Q: A binder for this site on excisionase has to cover nonpolar side chains on a mostly helical surface while accommodating the charged groups beside them. How does a nanobody manage both?

The target is: MTEVEKTAQQEFDEIYITSSEIGQELGVCRATLVNARRRGLLPDPIIVNGAQIFIWKRDVVRPYLDAWRIMLQARRGELV

The starting nanobody is: QVQLQESGGGLVQAGGSLRLSCAASGSTFSIQVMGWYRQAPGKEREQVAGILSGGKTYYADSVKGRFTISRDNDTVYLQMNSLKPEDTAVYYCAAFQRSRRRPGRFGPYWGQGTQVTVSS

Structure prediction before any mutation:
């Protein structure tokens, strides 16, 4: 790939992940994500002012998502 | 507070084996997931294997069939067979625990890491 200057959107997407993307990755609905947040399966989000949008830094949330994914896979019968 | 102590790293030739250990101490009674991550120079830390308190296991595709994770109480082992130079990394133990006083928080506790070097 030639060196192309990244857009602000590309830079944002490389660093941050939204509730919607987490839901897609783990196969969980919004209600489950809200409950998981309350239960502490995710760290505190960054809140985008005025928009009620929750985001996380990918490197911060990744280990939480890894652990939650394993728990979900076990519940769904996908692990040995 | 949970403290994690890794051991078992070292230098080994390709095709060889190593066994990593991670002992958890402190307030360990509700550790739900333990596992291993690794980080090679210039790369992001990646999950290698995980084990739930109930004994179910997870492996990254790159290590399936070669690595085996097991757990005995609060000690987790990673048996690494058929090692390749690509497995060279610092290996970190991680544990995820909920606080009984603040239900809904579980974050990773990390060990200090142990170097695994696989020479060709």
């Amino acid at each position: 790939m030639t060196e192309v200057e990244k857009t602000a959107q590309q830079e944002f997407d490389e660093i941050y992940i939204t509730s919607s993307e987490i839901g897609q990755e783990l196969g969980v609905c919004r209600a489950t994500l809200v409950n998981a947040r309350r239960r502490g399966l995710l760290p505190d989000p960054i809140i985008v002012n005025g928009a009620q949008i929750f985001i996380w830094k990918r490197d911060v949330v990744r280990p939480y998502l890894d652990a939650w994914r394993i728990m979900l896979q076990a519940r769904r019968g996908e692990l040995v | 507070q949970v403290q994690l102590q890794e051991s078992g790293g070292g230098l080994v030739q390709a095709g060889g084996s190593l066994r990593l250990s991670c002992a958890a101490s402190g307030s360990t009674f509700s550790i739900q997931v333990m596992g291993w991550y690794r980080q090679a120079p210039g790369k992001e830390r990646e999950q290698v294997a995980g084990i739930l308190s109930g004994g179910k296991t997870y492996y990254a595709d790159s290590v399936k069939g070669r690595f085996t994770i097991s757990r005995d109480n609060d000690t987790v082992y990673l048996q690494m067979n058929s090692l390749k130079p690509e497995d060279t990394a610092v290996y970190y133990c991680a544990a995820f625990q909920r606080s009984r006083r603040r239900p809904g928080r579980f974050g990773p506790y990390w060990g200090q890491g142990t170097q695994v070097t696989v020479s060709s």

A: All structures and binding effects here are computed from modelled interfaces, not measured. Numbering runs sequentially along each chain, without an antibody scheme. Initially, the binder's Val33, Leu52, Tyr58 and Phe96 lie along the target helix bearing Ala67, Ile70 and Met71. Framework residues Tyr37 and Gln47 hydrogen-bond to target Asp66 and Arg69, respectively. Each step is compared with the reference, the best design so far.

Q: What does F96I do in CDR3?

A: Computed binding goes down. Phe96 rests against target Pro63 and Ala67, whereas the isoleucine variant cannot be placed reliably. A shorter, branched side chain may fail to fill the ring's space.

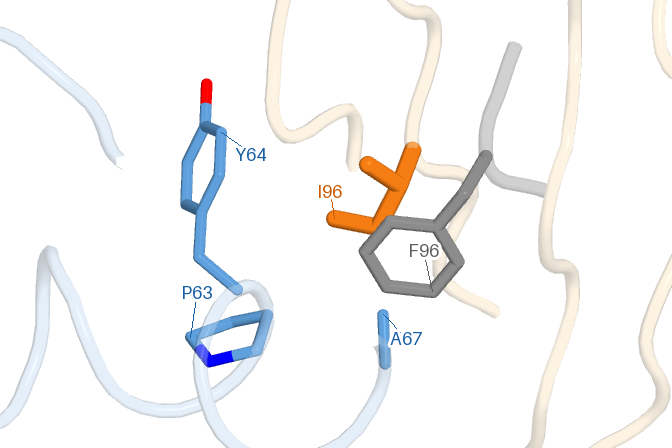
F96I is shown by target Pro63, Tyr64 and Ala67, with the old side chain gray, the new one orange and target residues blue. The close-ups each come from a single predicted structure, whose polar contacts are dashed; a bond that most other predictions lack is treated as absent in the text.

Q: And F106L, further along that loop?

A: It is predicted to be neutral, so the starting design remains the reference. Phe106 contacts target Gly40, Leu41, Ala67 and Met71, while leucine only grazes Gly40 and Tyr64. This ring's packing appears dispensable.

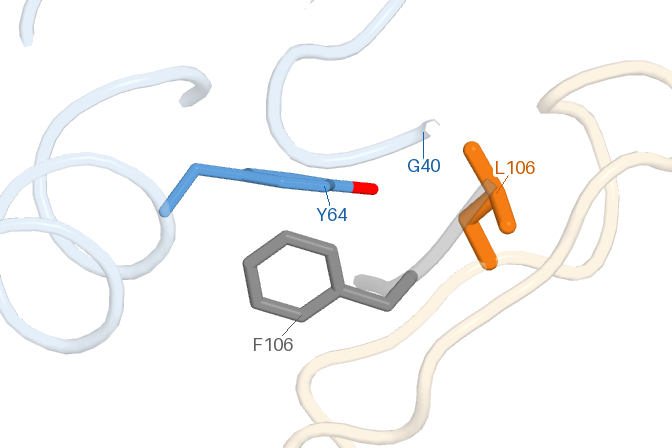
F106L is shown by target Gly40 and Tyr64, with the old binder laid onto the new pose.

Q: What about P108F, also in CDR3?

A: It ranks better and becomes the reference. Phenylalanine meets the same target residues as proline, Pro63 and Tyr64, but probably covers them more fully. The binder's Phe96 also gives up target Pro63 and gains Leu41, Tyr64 and Met71, so some of the benefit may come from reseating that ring.

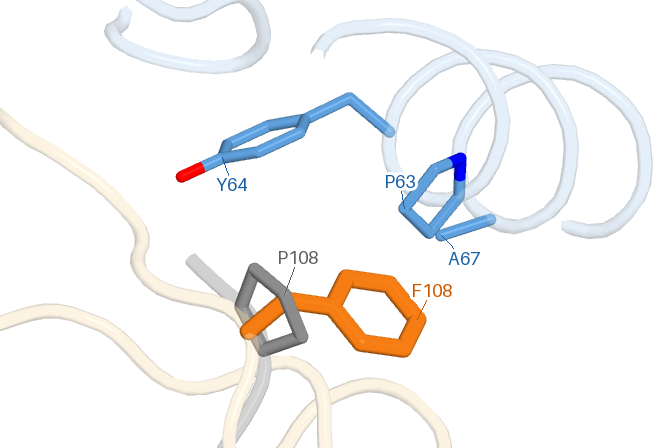
P108F is shown by target Pro63, Tyr64 and Ala67.

Q: With Phe108 carried forward, how does F106Y fare?

A: Computed binding holds steady. Both rings lie against target Gly40 and Leu41, and both residues make a backbone-to-backbone hydrogen bond with Gly40. The added hydroxyl finds no evident partner.

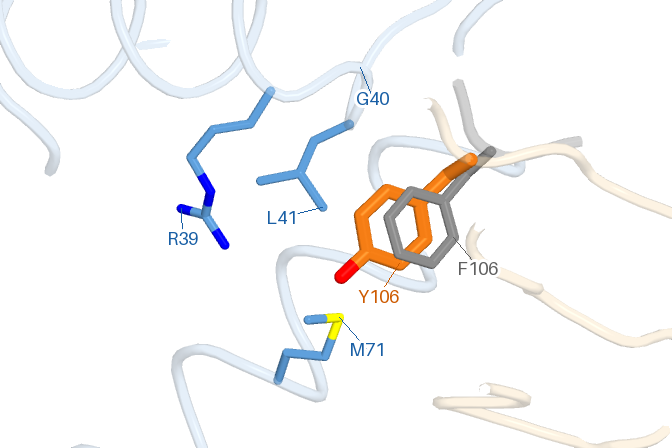
F106Y is shown by target Arg39, Gly40, Leu41 and Met71.

Q: What happens with Y58I in CDR2?

A: The mutation is predicted to impair binding. Tyr58 lies against target Arg69 and Ile70; isoleucine keeps Ile70 and reaches Leu79 but loses Arg69. A flat ring probably suits the arginine better, and a new contact between binder Val33 and target Ala67 does not compensate.

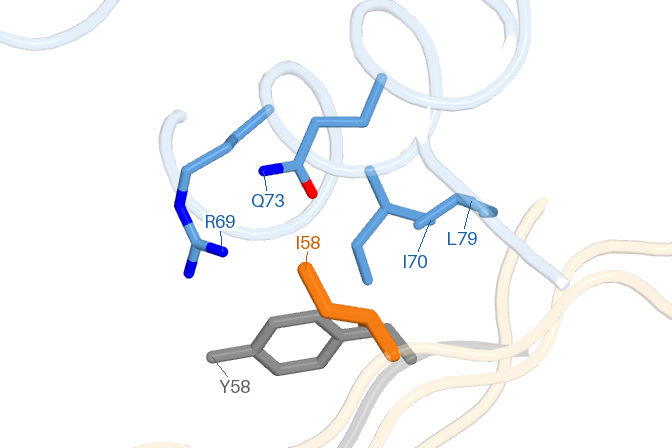
Y58I is shown by target Arg69, Ile70, Gln73 and Leu79.

Q: And Q32N in CDR1?

A: The ranking is about the same. Gln32 only brushes target Met71, and the shorter asparagine has no consistent contact, so there seems to be little to lose.

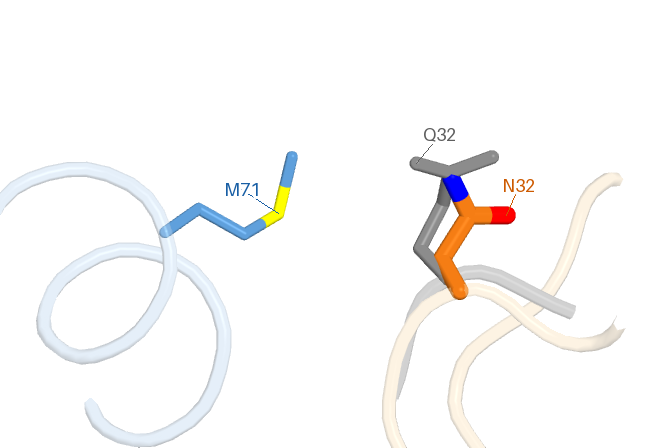
Q32N is shown by target Met71.

Q: How does F96W compare with the reference?

A: It ranks worse. Tryptophan retains target Leu41, Ala67 and Met71 but loses Tyr64, and binder Leu52 comes away from target Met71. The larger ring may fit this space poorly and disturb neighbouring packing.

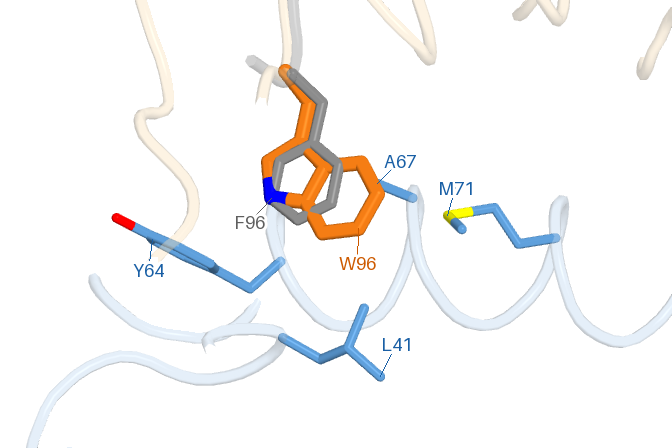
F96W is shown by target Leu41, Tyr64, Ala67 and Met71.

Q: What does F96I do now that Phe108 is present?

A: Computed binding goes down sharply. In this reference Phe96 bridges target Leu41, Tyr64, Ala67 and Met71, so replacing it plausibly costs more than before. The variant again has no trustworthy pose, leaving its contacts unknown.

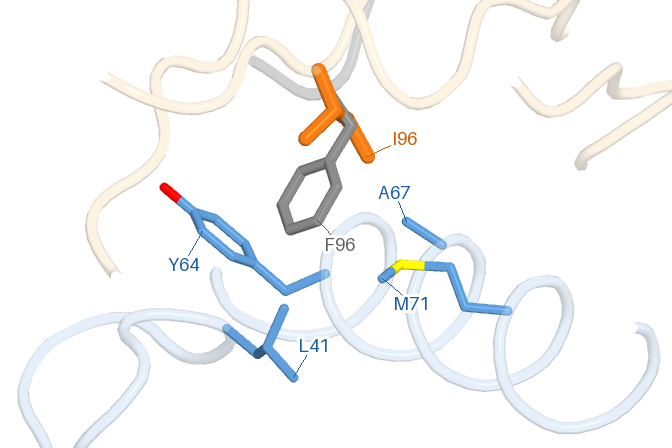
F96I is shown by target Leu41, Tyr64, Ala67 and Met71, with the variant laid onto the earlier design's pose.

Q: And F106W?

A: It is predicted to be deleterious. Like phenylalanine, tryptophan keeps the backbone hydrogen bond to target Gly40 and sits against Gly40 and Leu41. These contacts do not explain the loss, though the extra bulk may be awkward.

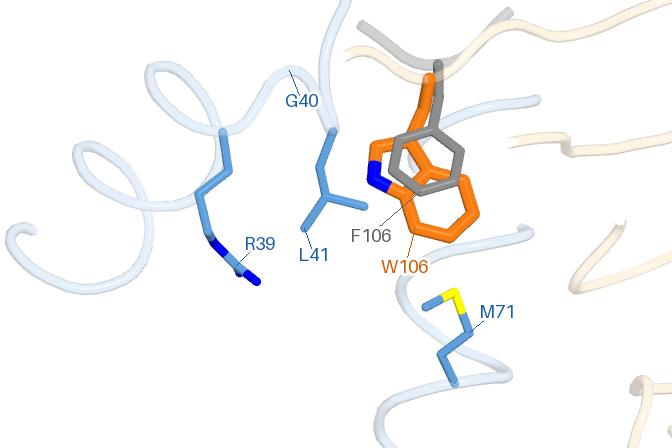
F106W is shown by target Arg39, Gly40, Leu41 and Met71.

Q: What is the effect of T57I in CDR2?

A: It makes no clear difference to computed binding. Thr57 has a backbone hydrogen bond with target Val80, while isoleucine merely skims Leu79 and Val80. Binder Val33 also loses target Met71. Neither lost interaction seems decisive.

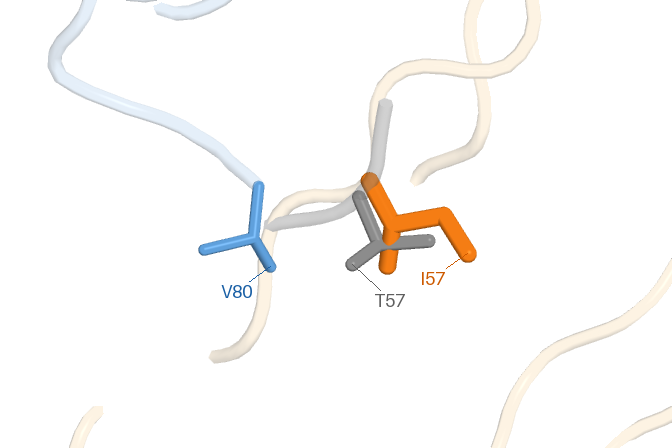
T57I is shown by target Val80.

Q: And next door, Y58P?

A: That step ranks far worse. The ring that covered target Arg69 and Ile70 is gone, and no dependable pose emerges. Proline also lacks a backbone NH and restricts the chain, so it may distort this strand.

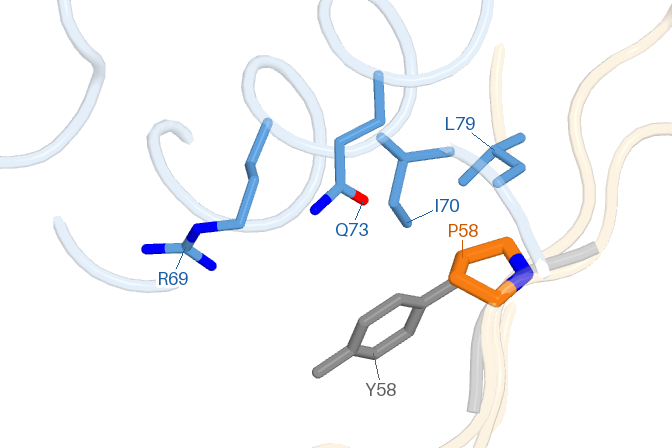
Y58P is shown by target Arg69, Ile70, Gln73 and Leu79.

Q: R105Q removes a charge from CDR3. What follows?

A: The prediction is neutral. Arg105 forms a salt bridge with target Asp44, whereas glutamine makes only glancing contact with target Gly40 and Leu42. The bridge may contribute little net energy, as is common when water competes for both charges.

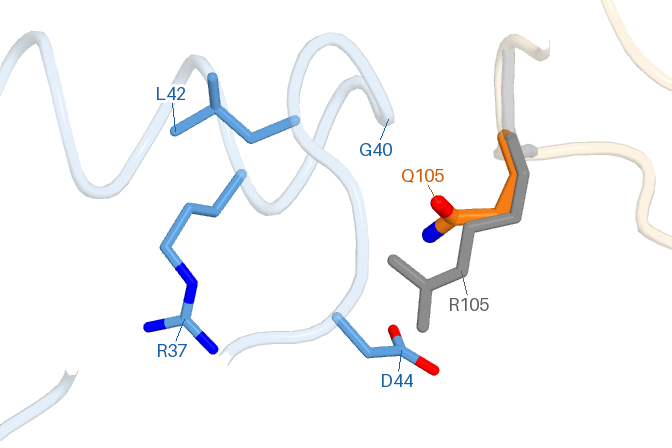
R105Q is shown by target Arg37, Gly40, Leu42 and Asp44.

Q: What about K56G in CDR2?

A: Computed binding goes down. Lys56 lies along target Ala74, Leu79 and Val80 and hydrogen-bonds to the Leu79 backbone. Glycine scarcely reaches Leu79, and binder Tyr37 loses contact with target Pro63. Lost packing, the missing bond and added flexibility could all contribute.

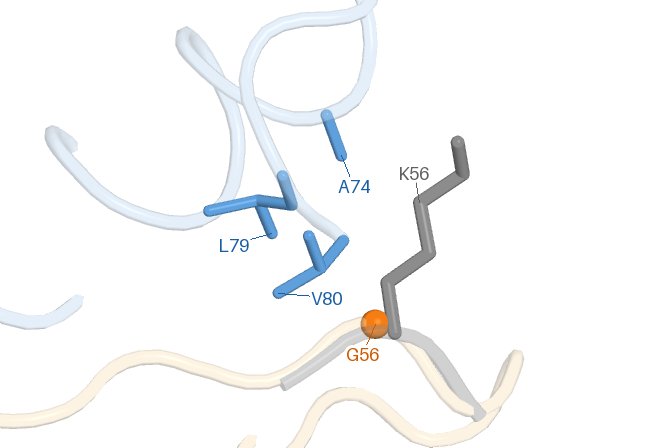
K56G is shown by target Ala74, Leu79 and Val80.

Q: How does G104T in CDR3 fare?

A: It ranks about level with the reference. Gly104 lightly touches target Arg38, Arg39 and Gly40. Threonine makes a backbone hydrogen bond to Gly40, but that brings no evident advantage, and glycine stays.

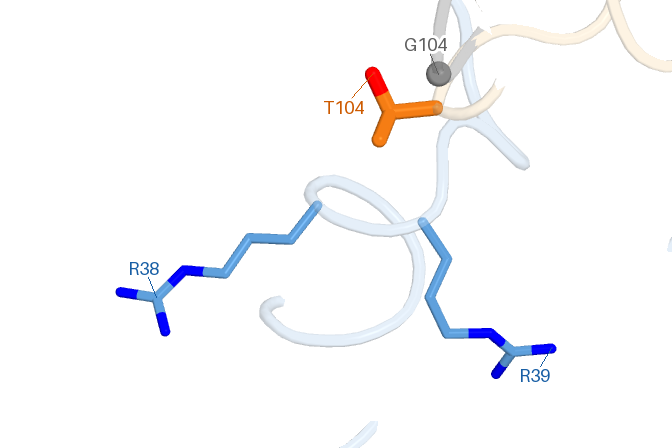
G104T is shown by target Arg38 and Arg39.

Q: And Y58W?

A: It is predicted to improve binding and joins Phe108 in the new reference. Tryptophan keeps tyrosine's contacts with target Arg69 and Ile70 and adds Leu79, while binder Leu52 gains target Ala74. The broad indole probably covers this patch more completely.

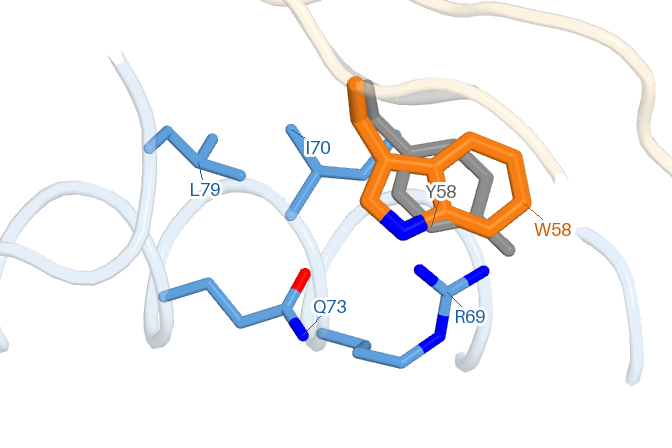
Y58W is shown by target Arg69, Ile70, Gln73 and Leu79.

Q: From there, what does W58F do?

A: The design ranks worse, so Trp58 stays. Phenylalanine still touches target Arg69, Ile70 and Leu79, suggesting that the area covered matters beyond simply reaching them. Binder Leu52 loses target Ala74, although binder Lys56 gains a hydrogen bond to that residue's backbone.

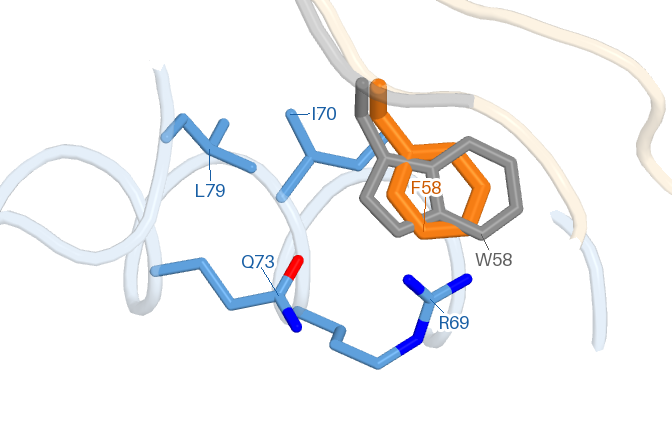
W58F is shown by target Arg69, Ile70, Gln73 and Leu79.

Q: What about G107L in CDR3?

A: Computed binding is essentially unchanged. Gly107 just grazes target Tyr64, and leucine finds no lasting contact, so its added nonpolar surface apparently goes unused.

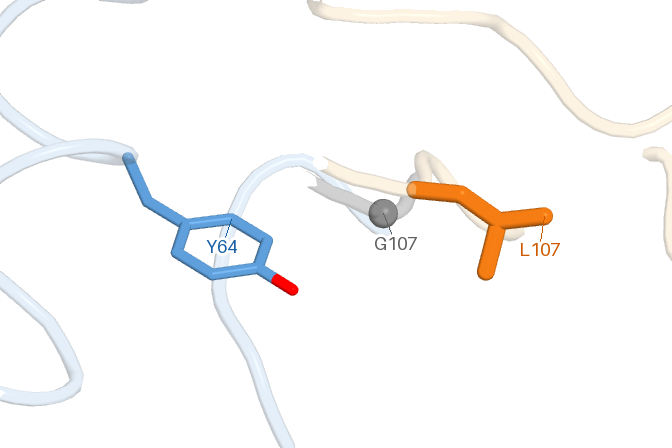
G107L is shown by target Tyr64.

Q: And F106N?

A: This mutation is predicted to be neutral and is not kept. Asparagine rests against target Gly40, without phenylalanine's backbone bond to it or its contact with Leu41. Binder Leu52 loses target Ala74, binder Lys56 loses target Val80, and the salt bridge from binder Arg105 disappears. Meanwhile, binder Val33 and Phe108 both gain target Ala67, which may offset those losses.

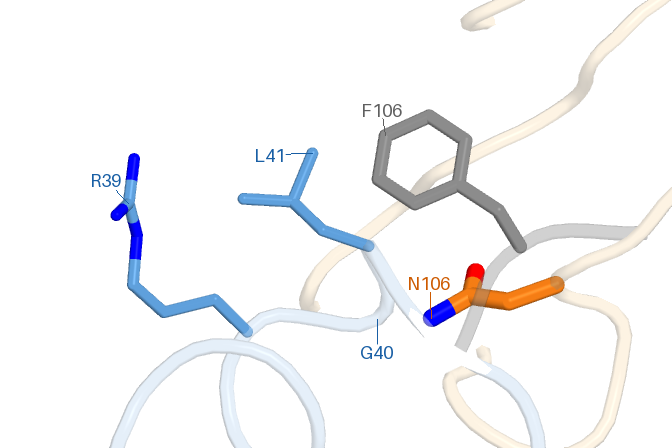
F106N is shown by target Arg39, Gly40 and Leu41.

Q: Which design comes out best overall?

A: The one carrying Y58W/P108F. It ranks far better than the start, though its predicted interface is only moderately confident.

Its sequence is: QVQLQESGGGLVQAGGSLRLSCAASGSTFSIQVMGWYRQAPGKEREQVAGILSGGKTWYADSVKGRFTISRDNDTVYLQMNSLKPEDTAVYYCAAFQRSRRRPGRFGFYWGQGTQVTVSS

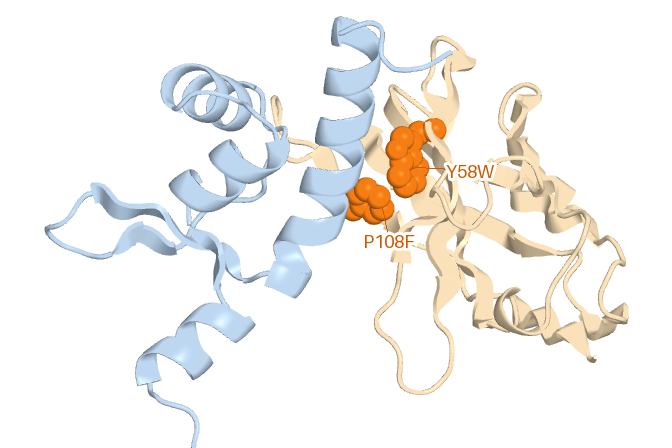
The final complex is shown with the target pale blue, the binder pale orange and the Y58W/P108F side chains as orange spheres.

Q: So what does this target want from a binder?

A: The predictions favor aromatic side chains sized to each patch along the target helix. That means tryptophan at binder position 58, over target Arg69, Ile70 and Leu79; phenylalanine at 108, over target Pro63 and Tyr64; and phenylalanine at 96, among target Leu41, Tyr64, Ala67 and Met71. They also favor keeping binder Lys56, whose long side chain reaches the target's C-terminal tail. Framework Tyr37 and Gln47 provide polar partners for target Asp66 and Arg69, though no step tests their value.

The binder changes to avoid are isoleucine or tryptophan at 96, isoleucine and especially proline at 58, glycine at 56 and tryptophan at 106. Otherwise, position 106 accepts leucine, tyrosine or asparagine, and the mutations tried at 32, 57, 104, 105 and 107 leave computed binding about the same. At this site, well-fitted packing appears to count for more than a single peripheral hydrogen bond or salt bridge.